Antibody Fv designs against a bacterial DUF3293 domain-containing protein

Target, the DUF3293 domain-containing protein: MTTSKQTCGAIISAYNPYSQQLSNEENLAAHELLRNSLLDYSYPMIESLNNDPANRWPTEKSFFVLGLNLNIVKLLGQQFDQNAIVWIGNDAIPRLILLR

Starting Fv (chains numbered sequentially; H: marks heavy, L: light, and target residues have no prefix): VH: QVQLVQSGAEVKKPGSSVKVSCKASGGSFSEAVISWVRQAPGQGLEWMGGIAPIPGTANYAQKFQGRVTITADESTSTAYMELSSLRSEDTAVYYCARSKLLKRRSPSEPYRLEVIWGQGTTVTVSS VL: QSALTQPASVSASPGQSITISCTGTSSDVGILKIVSWYQQHPGKAPKLLIFDGKPADSGVSHRFSGSKSGNTASLTISGLQAEDEADYYCSSLGSNGELVFGTGTKVTVL

The predicted pose of the binder on its target:
Amino acid sequence: MTTSKQTCGAIISAYNPYSQQLSNEENLAAHELLRNSLLDYSYPMIESLNNDPANRWPTEKSFFVLGLNLNIVKLLGQQFDQNAIVWIGNDAIPRLILLR
Amino acid sequence: QVQLVQSGAEVKKPGSSVKVSCKASGGSFSEAVISWVRQAPGQGLEWMGGIAPIPGTANYAQKFQGRVTITADESTSTAYMELSSLRSEDTAVYYCARSKLLKRRSPSEPYRLEVIWGQGTTVTVSS
Amino acid sequence: QSALTQPASVSASPGQSITISCTGTSSDVGILKIVSWYQQHPGKAPKLLIFDGKPADSGVSHRFSGSKSGNTASLTISGLQAEDEADYYCSSLGSNGELVFGTGTKVTVL
């Protein structure tokens, strides 16, 4: 019996590119385009929410994705004009990866 | 500048398999998805499946699950589609296509998709 | 899985406008789904014409435009010309990751 190995994960959003607040409609359209990109890679994904605990920034929709490599995650974040993505490596520690 | 060049036409008997190649020249497969789409004579376009060559994960249309295998070789910039247990209704032109979401210059620009098609490979299945 | 429904054929005279419909469900053609349109001349590979309602690149004539309403996407060709005679397909990515094409529309220029 083969045991599975622990996989890496990422949190990626398409909301509010370069921290410029867009309309809800514009953000949802970008979110759907990101979904399509992730579906093309056939990786498991879960809808998630990014909340600002200080309530200074509106909640953003995001995806939690398993099994992507870091370079693909960075590419996706750059394609959607994001300042950063969250990477969760084999040590299970979330790290903010700056794209700018 | 990128061109996709597919392998030549094939004539096959029912029950056999066919493997079609799709080679990218003037660019690479990285950061793109390779799709396989077929078109029977006088019929519409039918998606068979696709692969992101990095990390090499393939996705298949339910109709073809179990009969189709899609692979990619990054070192030669070549993708492959193999269809087994051929039937006469598999007679079609088989296309590969490379899709890439382009990086925008600024968030004010619309998103754009680049799609490049191979020339097609005719597969004829007859007894 | 299921093909998106298009009319089998549409014809018009040069200079007229035509609209090609593409009908599916909310999961394939809804207000938030991305719809693409492809043009295919006889014996040639398809060419991406419209992505998310806009021309795919600067080489695509602005006579082509895309829109959506409800579960129906539409391709409009204004100022119809002889070279527009071709087959046209819509497409969308389903929630299961499968790319779905429409049934295709043959445009004839009279």
């Amino acid at each position: 019996m083969t045991t599975s190995k622990q996989t890496c994960g990422a949190i990626i959003s398409a909301y509010n590119p370069y921290s410029q607040q867009l309309s809800n409609e514009e953000n949802l359209a970008a979110h759907e385009l990101l979904r399509n990109s992730l579906l093309d890679y056939s990786y498991p994904m879960i809808e998630s929410l990014n909340n600002d605990p200080a309530n200074r920034w509106p909640t953003e929709k995001s995806f939690f994705v398993l099994g992507l490599n870091l370079n693909i995650v960075k590419l996706l974040g750059q394609q959607f004009d994001q300042n950063a993505i969250v990477w969760i490596g084999n040590d299970a520690i979330p790290r903010l990866i700056l794209l700018r | 500048q990128v061109q996709l060049v597919q392998s030549g036409a094939e004539v096959k008997k029912p029950g056999s398999s066919v493997k079609v190649s799709c080679k990218a020249s003037g660019g690479s497969f990285s950061e793109a998805v390779i799709s396989w789409v077929r078109q029977a004579p006088g019929q519409g376009l039918e998606w068979m499946g696709g692969i992101a060559p990095i990390p090499g994960t393939a996705n298949y249309a339910q109709k073809f699950q179990g009969r189709v295998t899609i692979t990619a070789d990054e070192s030669t910039s070549t993708a492959y589609m193999e269809l087994s247990s051929l039937r006469s209704e598999d007679t079609a032109v088989y296309y590969c296509a490379r899709s890439k979401l382009l990086k925008r210059r600024s968030p004010s620009e619309p998103y754009r998709l680049e799609v490049i098609w191979g020339q097609g490979t005719t597969v004829t299945v007859s007894s | 899985q299921s093909a998106l429904t298009q009319p089998a054929s549409v014809s018009a005279s040069p200079g007229q406008s035509i609209t090609i419909s593409c009908t599916g469900t909310s999961s394939d053609v809804g207000i938030l789904k991305i719809v693409s349109w492809y043009q295919q001349h006889p014996g040639k590979a398809p060419k991406l014409l419209i992505f998310d309602g806009k021309p795919a690149d600067s080489g695509v004539s602005h006579r082509f435009s895309g829109s959506k309403s409800g579960n129906t996407a539409s391709l409009t060709i204004s100022g119809l010309q002889a070279e527009d005679e071709a087959d046209y397909y819509c497409s969308s990515l389903g929630s299961n990751g499968e790319l779905v094409f429409g049934t295709g529309t043959k445009v004839t220029v009279l």

All structures and binding effects described here are computed predictions, and none has been measured.

Design 1. H:Y111F removes the hydroxyl from a CDR-H3 tyrosine that packs against the target's Leu33 and Phe80. Relative to the starting Fv, the current lead, the change is predicted to destabilize the complex severely. The variant cannot be placed on the target with confidence. The hydroxyl seems to matter, although the tyrosine's contacts do not show why.

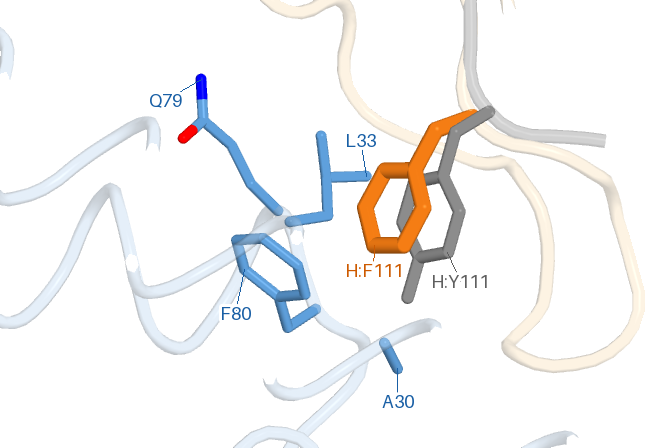
H:Y111F overlaid on the earlier pose near Leu33 and Phe80, with the old side chain gray, the new one orange and target residues blue. Here and below, any dashes link polar atoms that lie close in one sampled model; the text goes by what most predictions agree on, which may be fewer bonds.

Design 2. H:E31Q replaces a CDR-H1 glutamate resting on Leu75 with its neutral amide. This is computed to be favorable, and the design becomes the current lead. H:Gln31 only grazes Tyr41 and Leu75, while H:Leu101 loses contact with Leu33. The gain may therefore come from removing a charge beside a hydrophobic surface rather than from better packing.

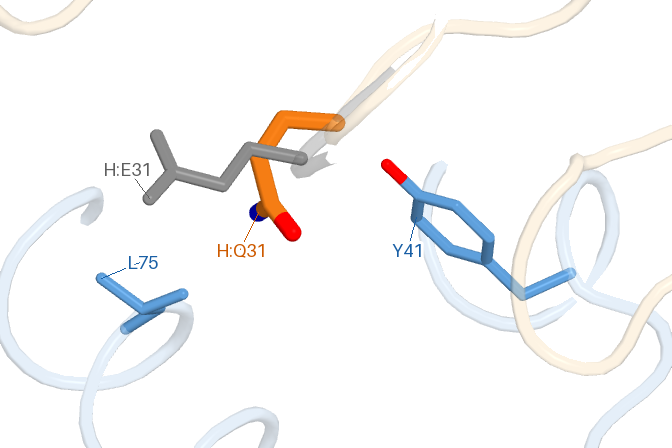
H:E31Q with the target's Tyr41 and Leu75.

Design 3. In CDR-H3, H:K103Q neutralizes a lysine that lies against Gln78. The change is predicted to destabilize the complex and is dropped. The glutamine does form a hydrogen bond to the Gln78 backbone. However, the lysine paired with Asp81 in the starting Fv, so a positive charge is probably worth more here.

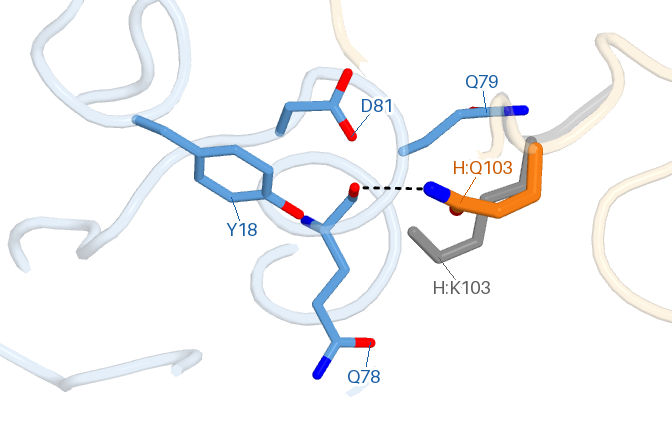
H:K103Q near Gln78, Gln79 and Asp81.

Design 4. L:I34Y puts an aromatic ring in place of a CDR-L1 isoleucine touching Glu32 and Leu33. The result is computed to be strongly unfavorable, and the lead stands. No reliable binding mode emerges. Tyrosine may simply be too large for the space against this target helix.

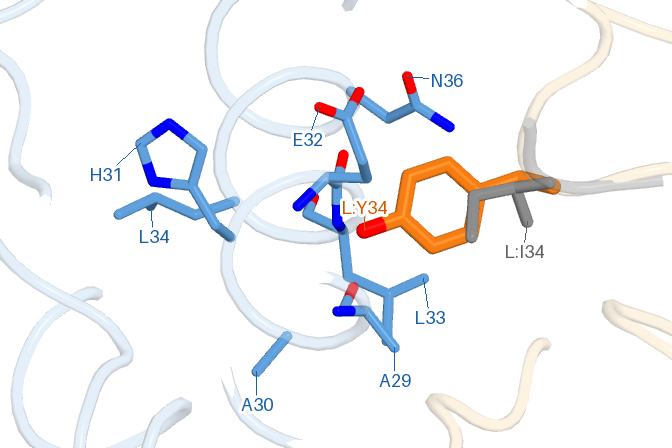
L:I34Y overlaid on the earlier pose beside Glu32 and Leu33.

Design 5. L:L32P alters a CDR-L1 leucine that has no consistent contact with the target in the current lead. Proline is predicted to stabilize the complex, so this design takes over as the lead. L:Pro32 sits against Leu28 and Glu32. Its compact ring may fit the helix surface better, and its restricted backbone may help hold the loop in place.

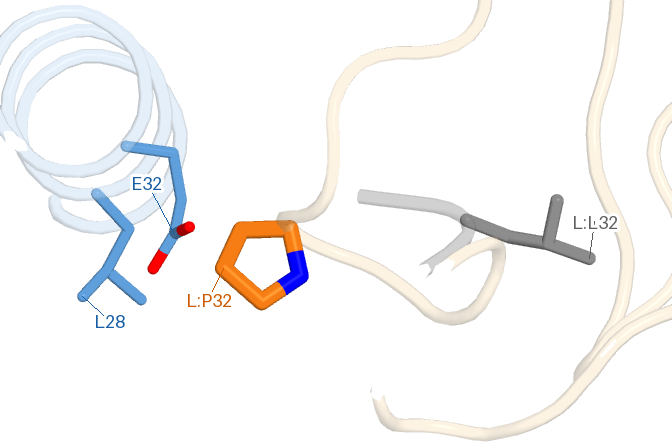
L:L32P near Leu28 and Glu32, with the earlier binder overlaid on the new pose.

Design 6. H:A52P changes a CDR-H2 alanine that packs against Tyr41. Predicted stability is about the same, and alanine stays. The proline touches both Asp40 and Tyr41, H:Pro55 reaches Tyr41, and H:Asn59 gains hydrogen bonds to Ser42 and the Leu39 backbone, while H:Thr57 leaves Ser42. The site apparently accepts another small nonpolar residue, but the added contacts bring no net benefit.

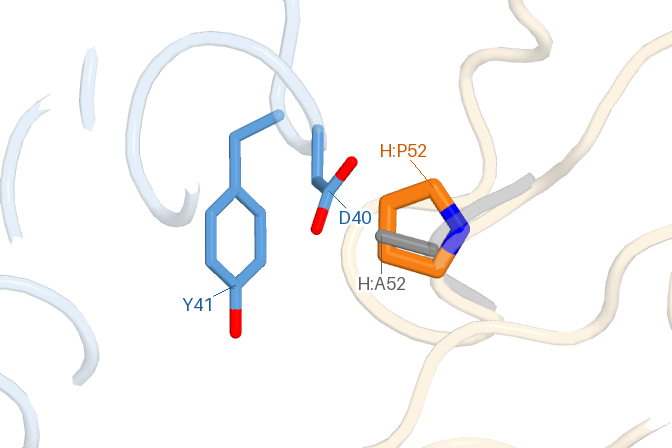
H:A52P with Asp40 and Tyr41.

Design 7. H:Y111L substitutes an aliphatic side chain for the CDR-H3 tyrosine, which now contacts Ala30, Leu33 and Phe80. The change is computed to be highly unfavorable and is discarded. As with phenylalanine, the binding geometry becomes uncertain. Hydrophobicity alone seems insufficient at this position.

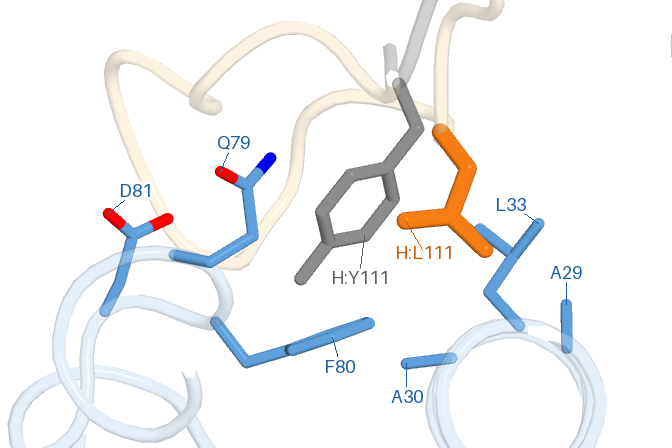
H:Y111L overlaid on the earlier pose near Ala30, Leu33 and Phe80.

Design 8. H:N59Y enlarges a CDR-H2 asparagine that just brushes Ser42. It is predicted to destabilize the complex, leaving the lead as it was. The tyrosine packs on Asp40 and hydrogen-bonds to it, H:Pro55 and H:Thr57 gain contact with Tyr41, and H:Thr57 loses Ser42. These contacts do not explain the loss, though the ring may be awkward to accommodate.

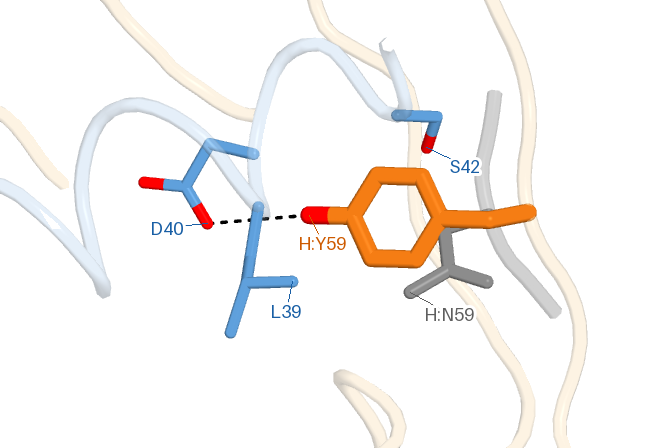
H:N59Y near Leu39, Asp40 and Ser42.

Design 9. H:L101D introduces a charge at a CDR-H3 leucine whose side chain packs on Phe80 and whose backbone hydrogen-bonds to Gln79. The change is computed to be unfavorable and is not kept. The Fv adopts a different pose, in which H:Asp101 lies against Tyr18 and Ser19, hydrogen-bonds to Ser19 and Asn83, and forms a salt bridge with Arg100. A carboxylate probably suits the nonpolar site by Phe80 poorly, and its new partners do not appear to compensate.

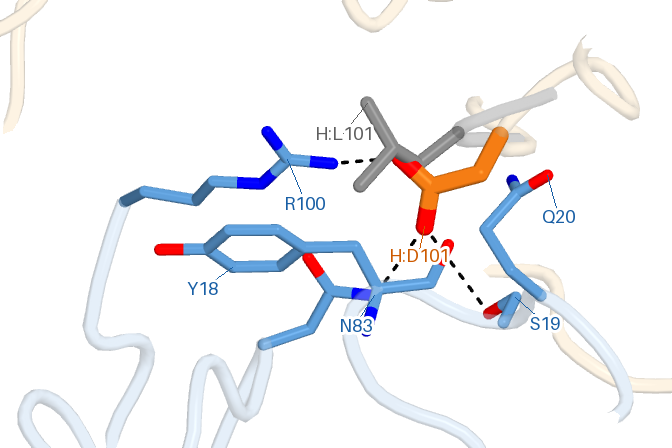
H:L101D near Tyr18, Ser19, Asn83 and Arg100, with the earlier binder overlaid on the new pose.

Design 10. H:L101Y gives the same leucine, next to Gln79 and Phe80, a larger aromatic replacement. This is predicted to destabilize the complex, so leucine remains. The tyrosine packs on Leu33 and Ser37 instead. H:Leu102 loses its backbone hydrogen bond to Gln79, and H:Lys103 loses both its Gln78 contact and the Asp81 salt bridge it makes in the current lead. The extra bulk seems to pull this stretch of CDR-H3 away from its partners.

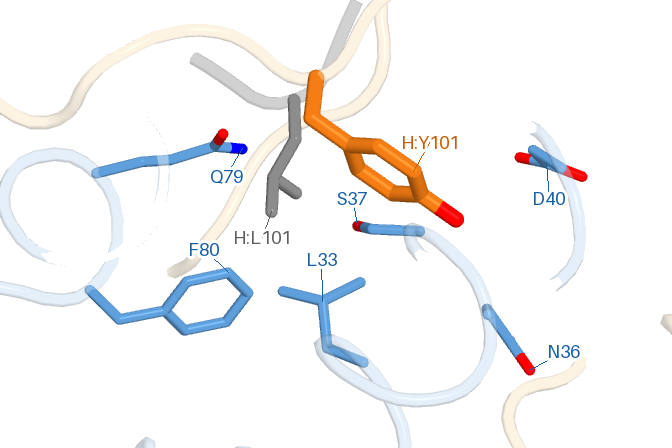
H:L101Y among Leu33, Ser37, Gln79 and Phe80.

Design 11. H:T57S removes a methyl group from a CDR-H2 threonine in contact with Ser42. The computed effect is essentially neutral, and the lead keeps threonine. Serine forms a hydrogen bond to the Tyr41 backbone, which suggests that either small hydroxyl side chain can serve here.

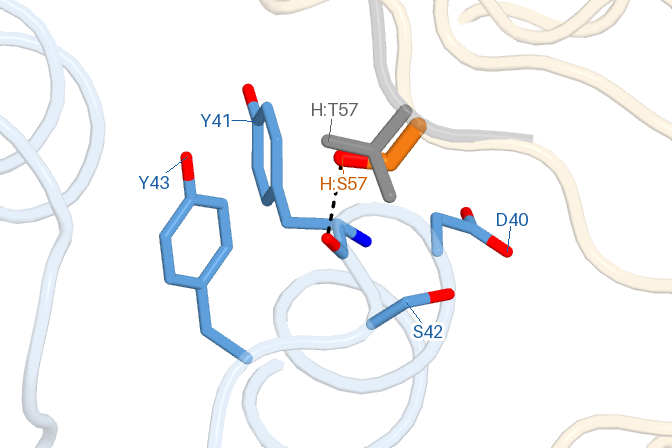
H:T57S beside Tyr41, Ser42 and Tyr43.

Design 12. H:Y111G deletes the side chain that lies against Ala30, Leu33 and Phe80. A large destabilization of the complex is predicted, and the change is dropped. The Fv again has no dependable placement. Glycine gives up the packing and may also loosen the loop; taken with phenylalanine and leucine, it suggests that the site needs the whole tyrosine.

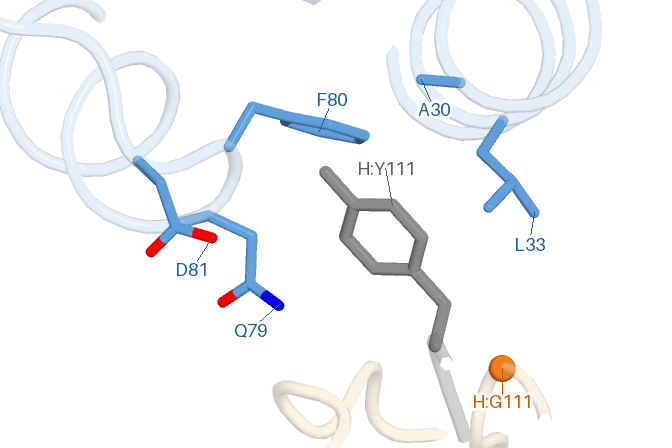
H:Y111G overlaid on the earlier pose near Ala30, Leu33 and Phe80.

Design 13. H:A52D places a carboxylate where the CDR-H2 alanine meets Tyr41. This is computed to be very unfavorable, and the lead is unchanged. The variant yields no trustworthy pose. Since proline is tolerated, the likely problem is a charge confined against the Tyr41 ring and close to Asp40.

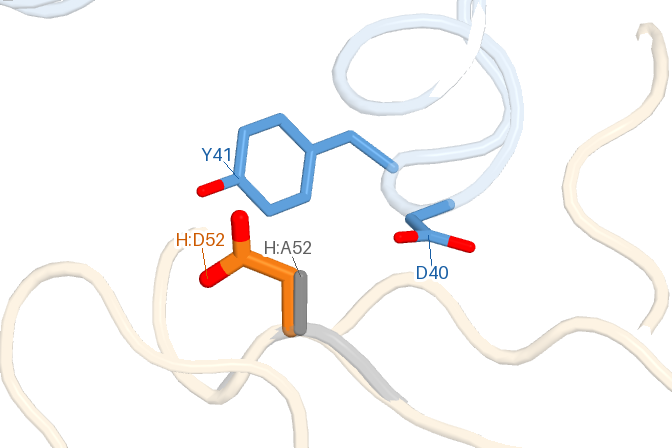
H:A52D overlaid on the earlier pose with Asp40 and Tyr41.

Design 14. L:K33A truncates a CDR-L1 lysine that packs on Glu32 and forms a salt bridge with it, while also lying near the like-charged Arg35. The change is predicted to destabilize the complex greatly and is set aside. No well-defined binding mode remains. The lysine's packing and charge pairing with Glu32 seem to far outweigh any repulsion from Arg35.

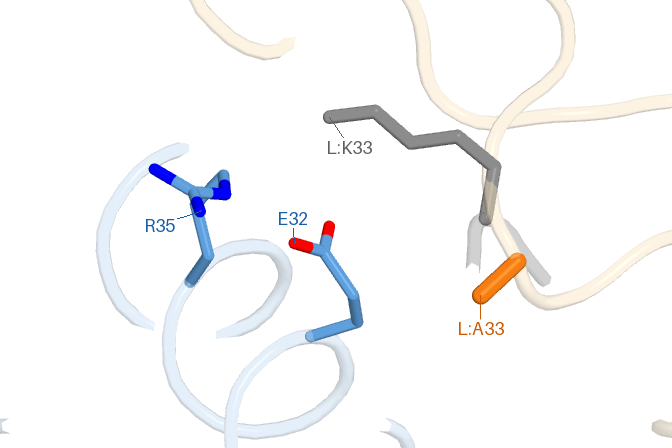
L:K33A overlaid on the earlier pose near Glu32 and Arg35.

Design 15. L:L93R brings a long, positive side chain to a CDR-L3 position where leucine packs against Asn36 and Leu39. The change is computed to be favorable, making this design the current lead. Arginine keeps those contacts and adds a salt bridge to Asp40, the probable source of the gain. CDR-H2 also adjusts: H:Pro55 meets Tyr41, and H:Thr57 trades Ser42 for packing on Tyr43 and a hydrogen bond to the Tyr41 backbone.

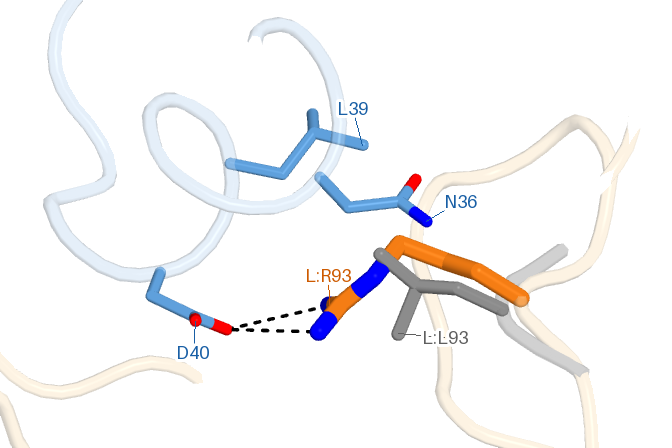
L:L93R with Asn36, Leu39 and Asp40.

Design 16. H:V33P replaces a CDR-H1 valine that rests on Asp40. Proline is predicted to destabilize the complex and is not carried forward. It touches Asp40 and Tyr41, and H:Gln31 gains a backbone hydrogen bond to Tyr41. However, H:Gln31 no longer packs on Leu75, and H:Pro55 loses Tyr41 and Ile72. The backbone constraint may shift the neighboring loops off this hydrophobic patch.

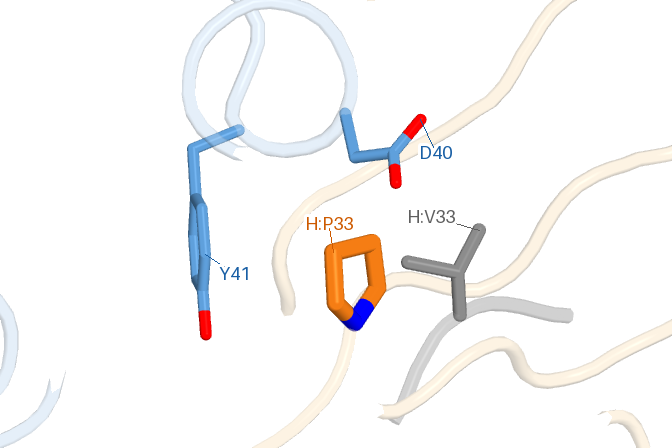
H:V33P near Asp40 and Tyr41.

Design 17. H:I54V shortens a CDR-H2 isoleucine that makes only glancing contact with Tyr41 and Ile72. Predicted stability hardly moves, so isoleucine is retained. Valine skims the same residues, suggesting that the missing carbon contributes little to the interface.

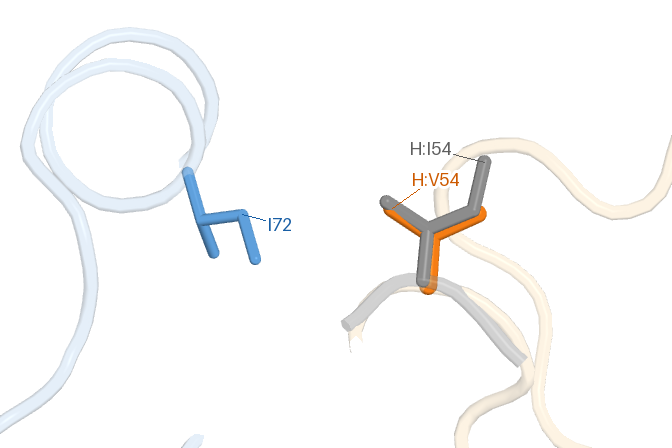
H:I54V beside Ile72.

Design 18. H:V33D exchanges the CDR-H1 valine on Asp40 for an acidic residue. The change is computed to be about neutral, and the lead stands. The aspartate still packs on Asp40 despite their like charges. L:Pro32 gains contact with Glu32, while H:Asn59 loses a hydrogen bond to the Asp40 backbone. The contacts do not explain this tolerance, although L:Arg93, which pairs with Asp40 in the lead, might soften the repulsion.

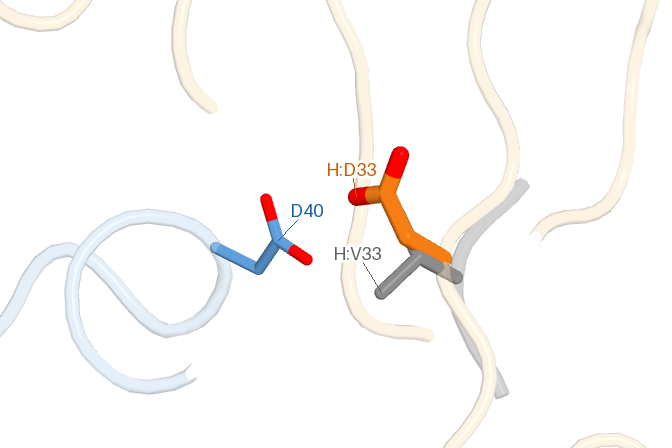
H:V33D with Asp40.

The best design overall is design 15, which combines H:E31Q/L:L32P/L:L93R. Its complex is predicted to be far more stable than that of the starting Fv, and its interface is modelled with confidence.

Final sequence: VH: QVQLVQSGAEVKKPGSSVKVSCKASGGSFSQAVISWVRQAPGQGLEWMGGIAPIPGTANYAQKFQGRVTITADESTSTAYMELSSLRSEDTAVYYCARSKLLKRRSPSEPYRLEVIWGQGTTVTVSS VL: QSALTQPASVSASPGQSITISCTGTSSDVGIPKIVSWYQQHPGKAPKLLIFDGKPADSGVSHRFSGSKSGNTASLTISGLQAEDEADYYCSSRGSNGELVFGTGTKVTVL

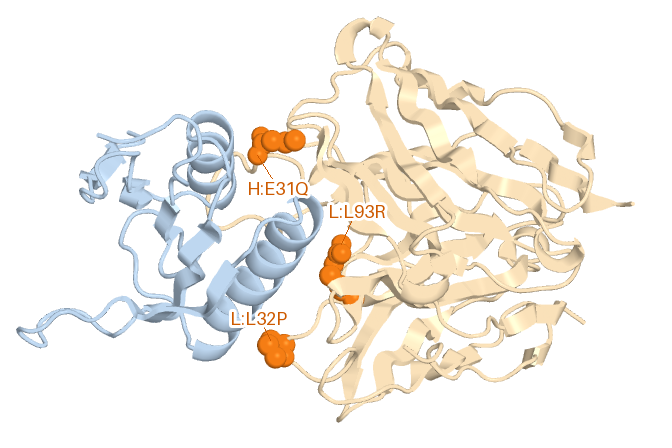
The final complex, with the target pale blue, the binder pale orange and the side chains that differ from the start shown as orange spheres.

The predictions favor a binder that covers the target's hydrophobic patches with closely fitting side chains and meets the surrounding acids with positive charges. At Leu33 and Phe80, they favor tyrosine at H:111, where every replacement tried is strongly unfavorable. Leucine is preferred at H:101, packing on Phe80 while its backbone and that of H:Leu102 hydrogen-bond to Gln79. H:Pro107 extends the CDR-H3 contact to Pro17 and Tyr18, though it is untested.

Among the acids, Glu32 pairs with L:Lys33, Asp40 with L:Arg93, and Asp81 with H:Lys103 and the untested H:Arg104. Long basic side chains appear well suited because they can pack along the surface as well as reach a carboxylate. Near Leu28 and Glu32, the predictions favor proline at L:32 and isoleucine over tyrosine at L:34.

Around Tyr41 and Leu75, they favor a small nonpolar residue at H:52 and neutral glutamine at H:31, which hydrogen-bonds to the Leu75 backbone in the final model. H:Pro55 covers Tyr41, Tyr43 and Ile72, while H:Thr57 and H:Asn59 hydrogen-bond along the stretch from Asp40 to Ser42. Conservative changes at H:54 and H:57 make little predicted difference.

The predictions argue against removing the lysines at L:33 and H:103, and against aspartate at H:52 or H:101, tyrosine at L:34, H:59 or H:101, and proline at H:33. Extra contacts alone are a poor guide on this target, since several changes that add them are computed to be neutral or unfavorable.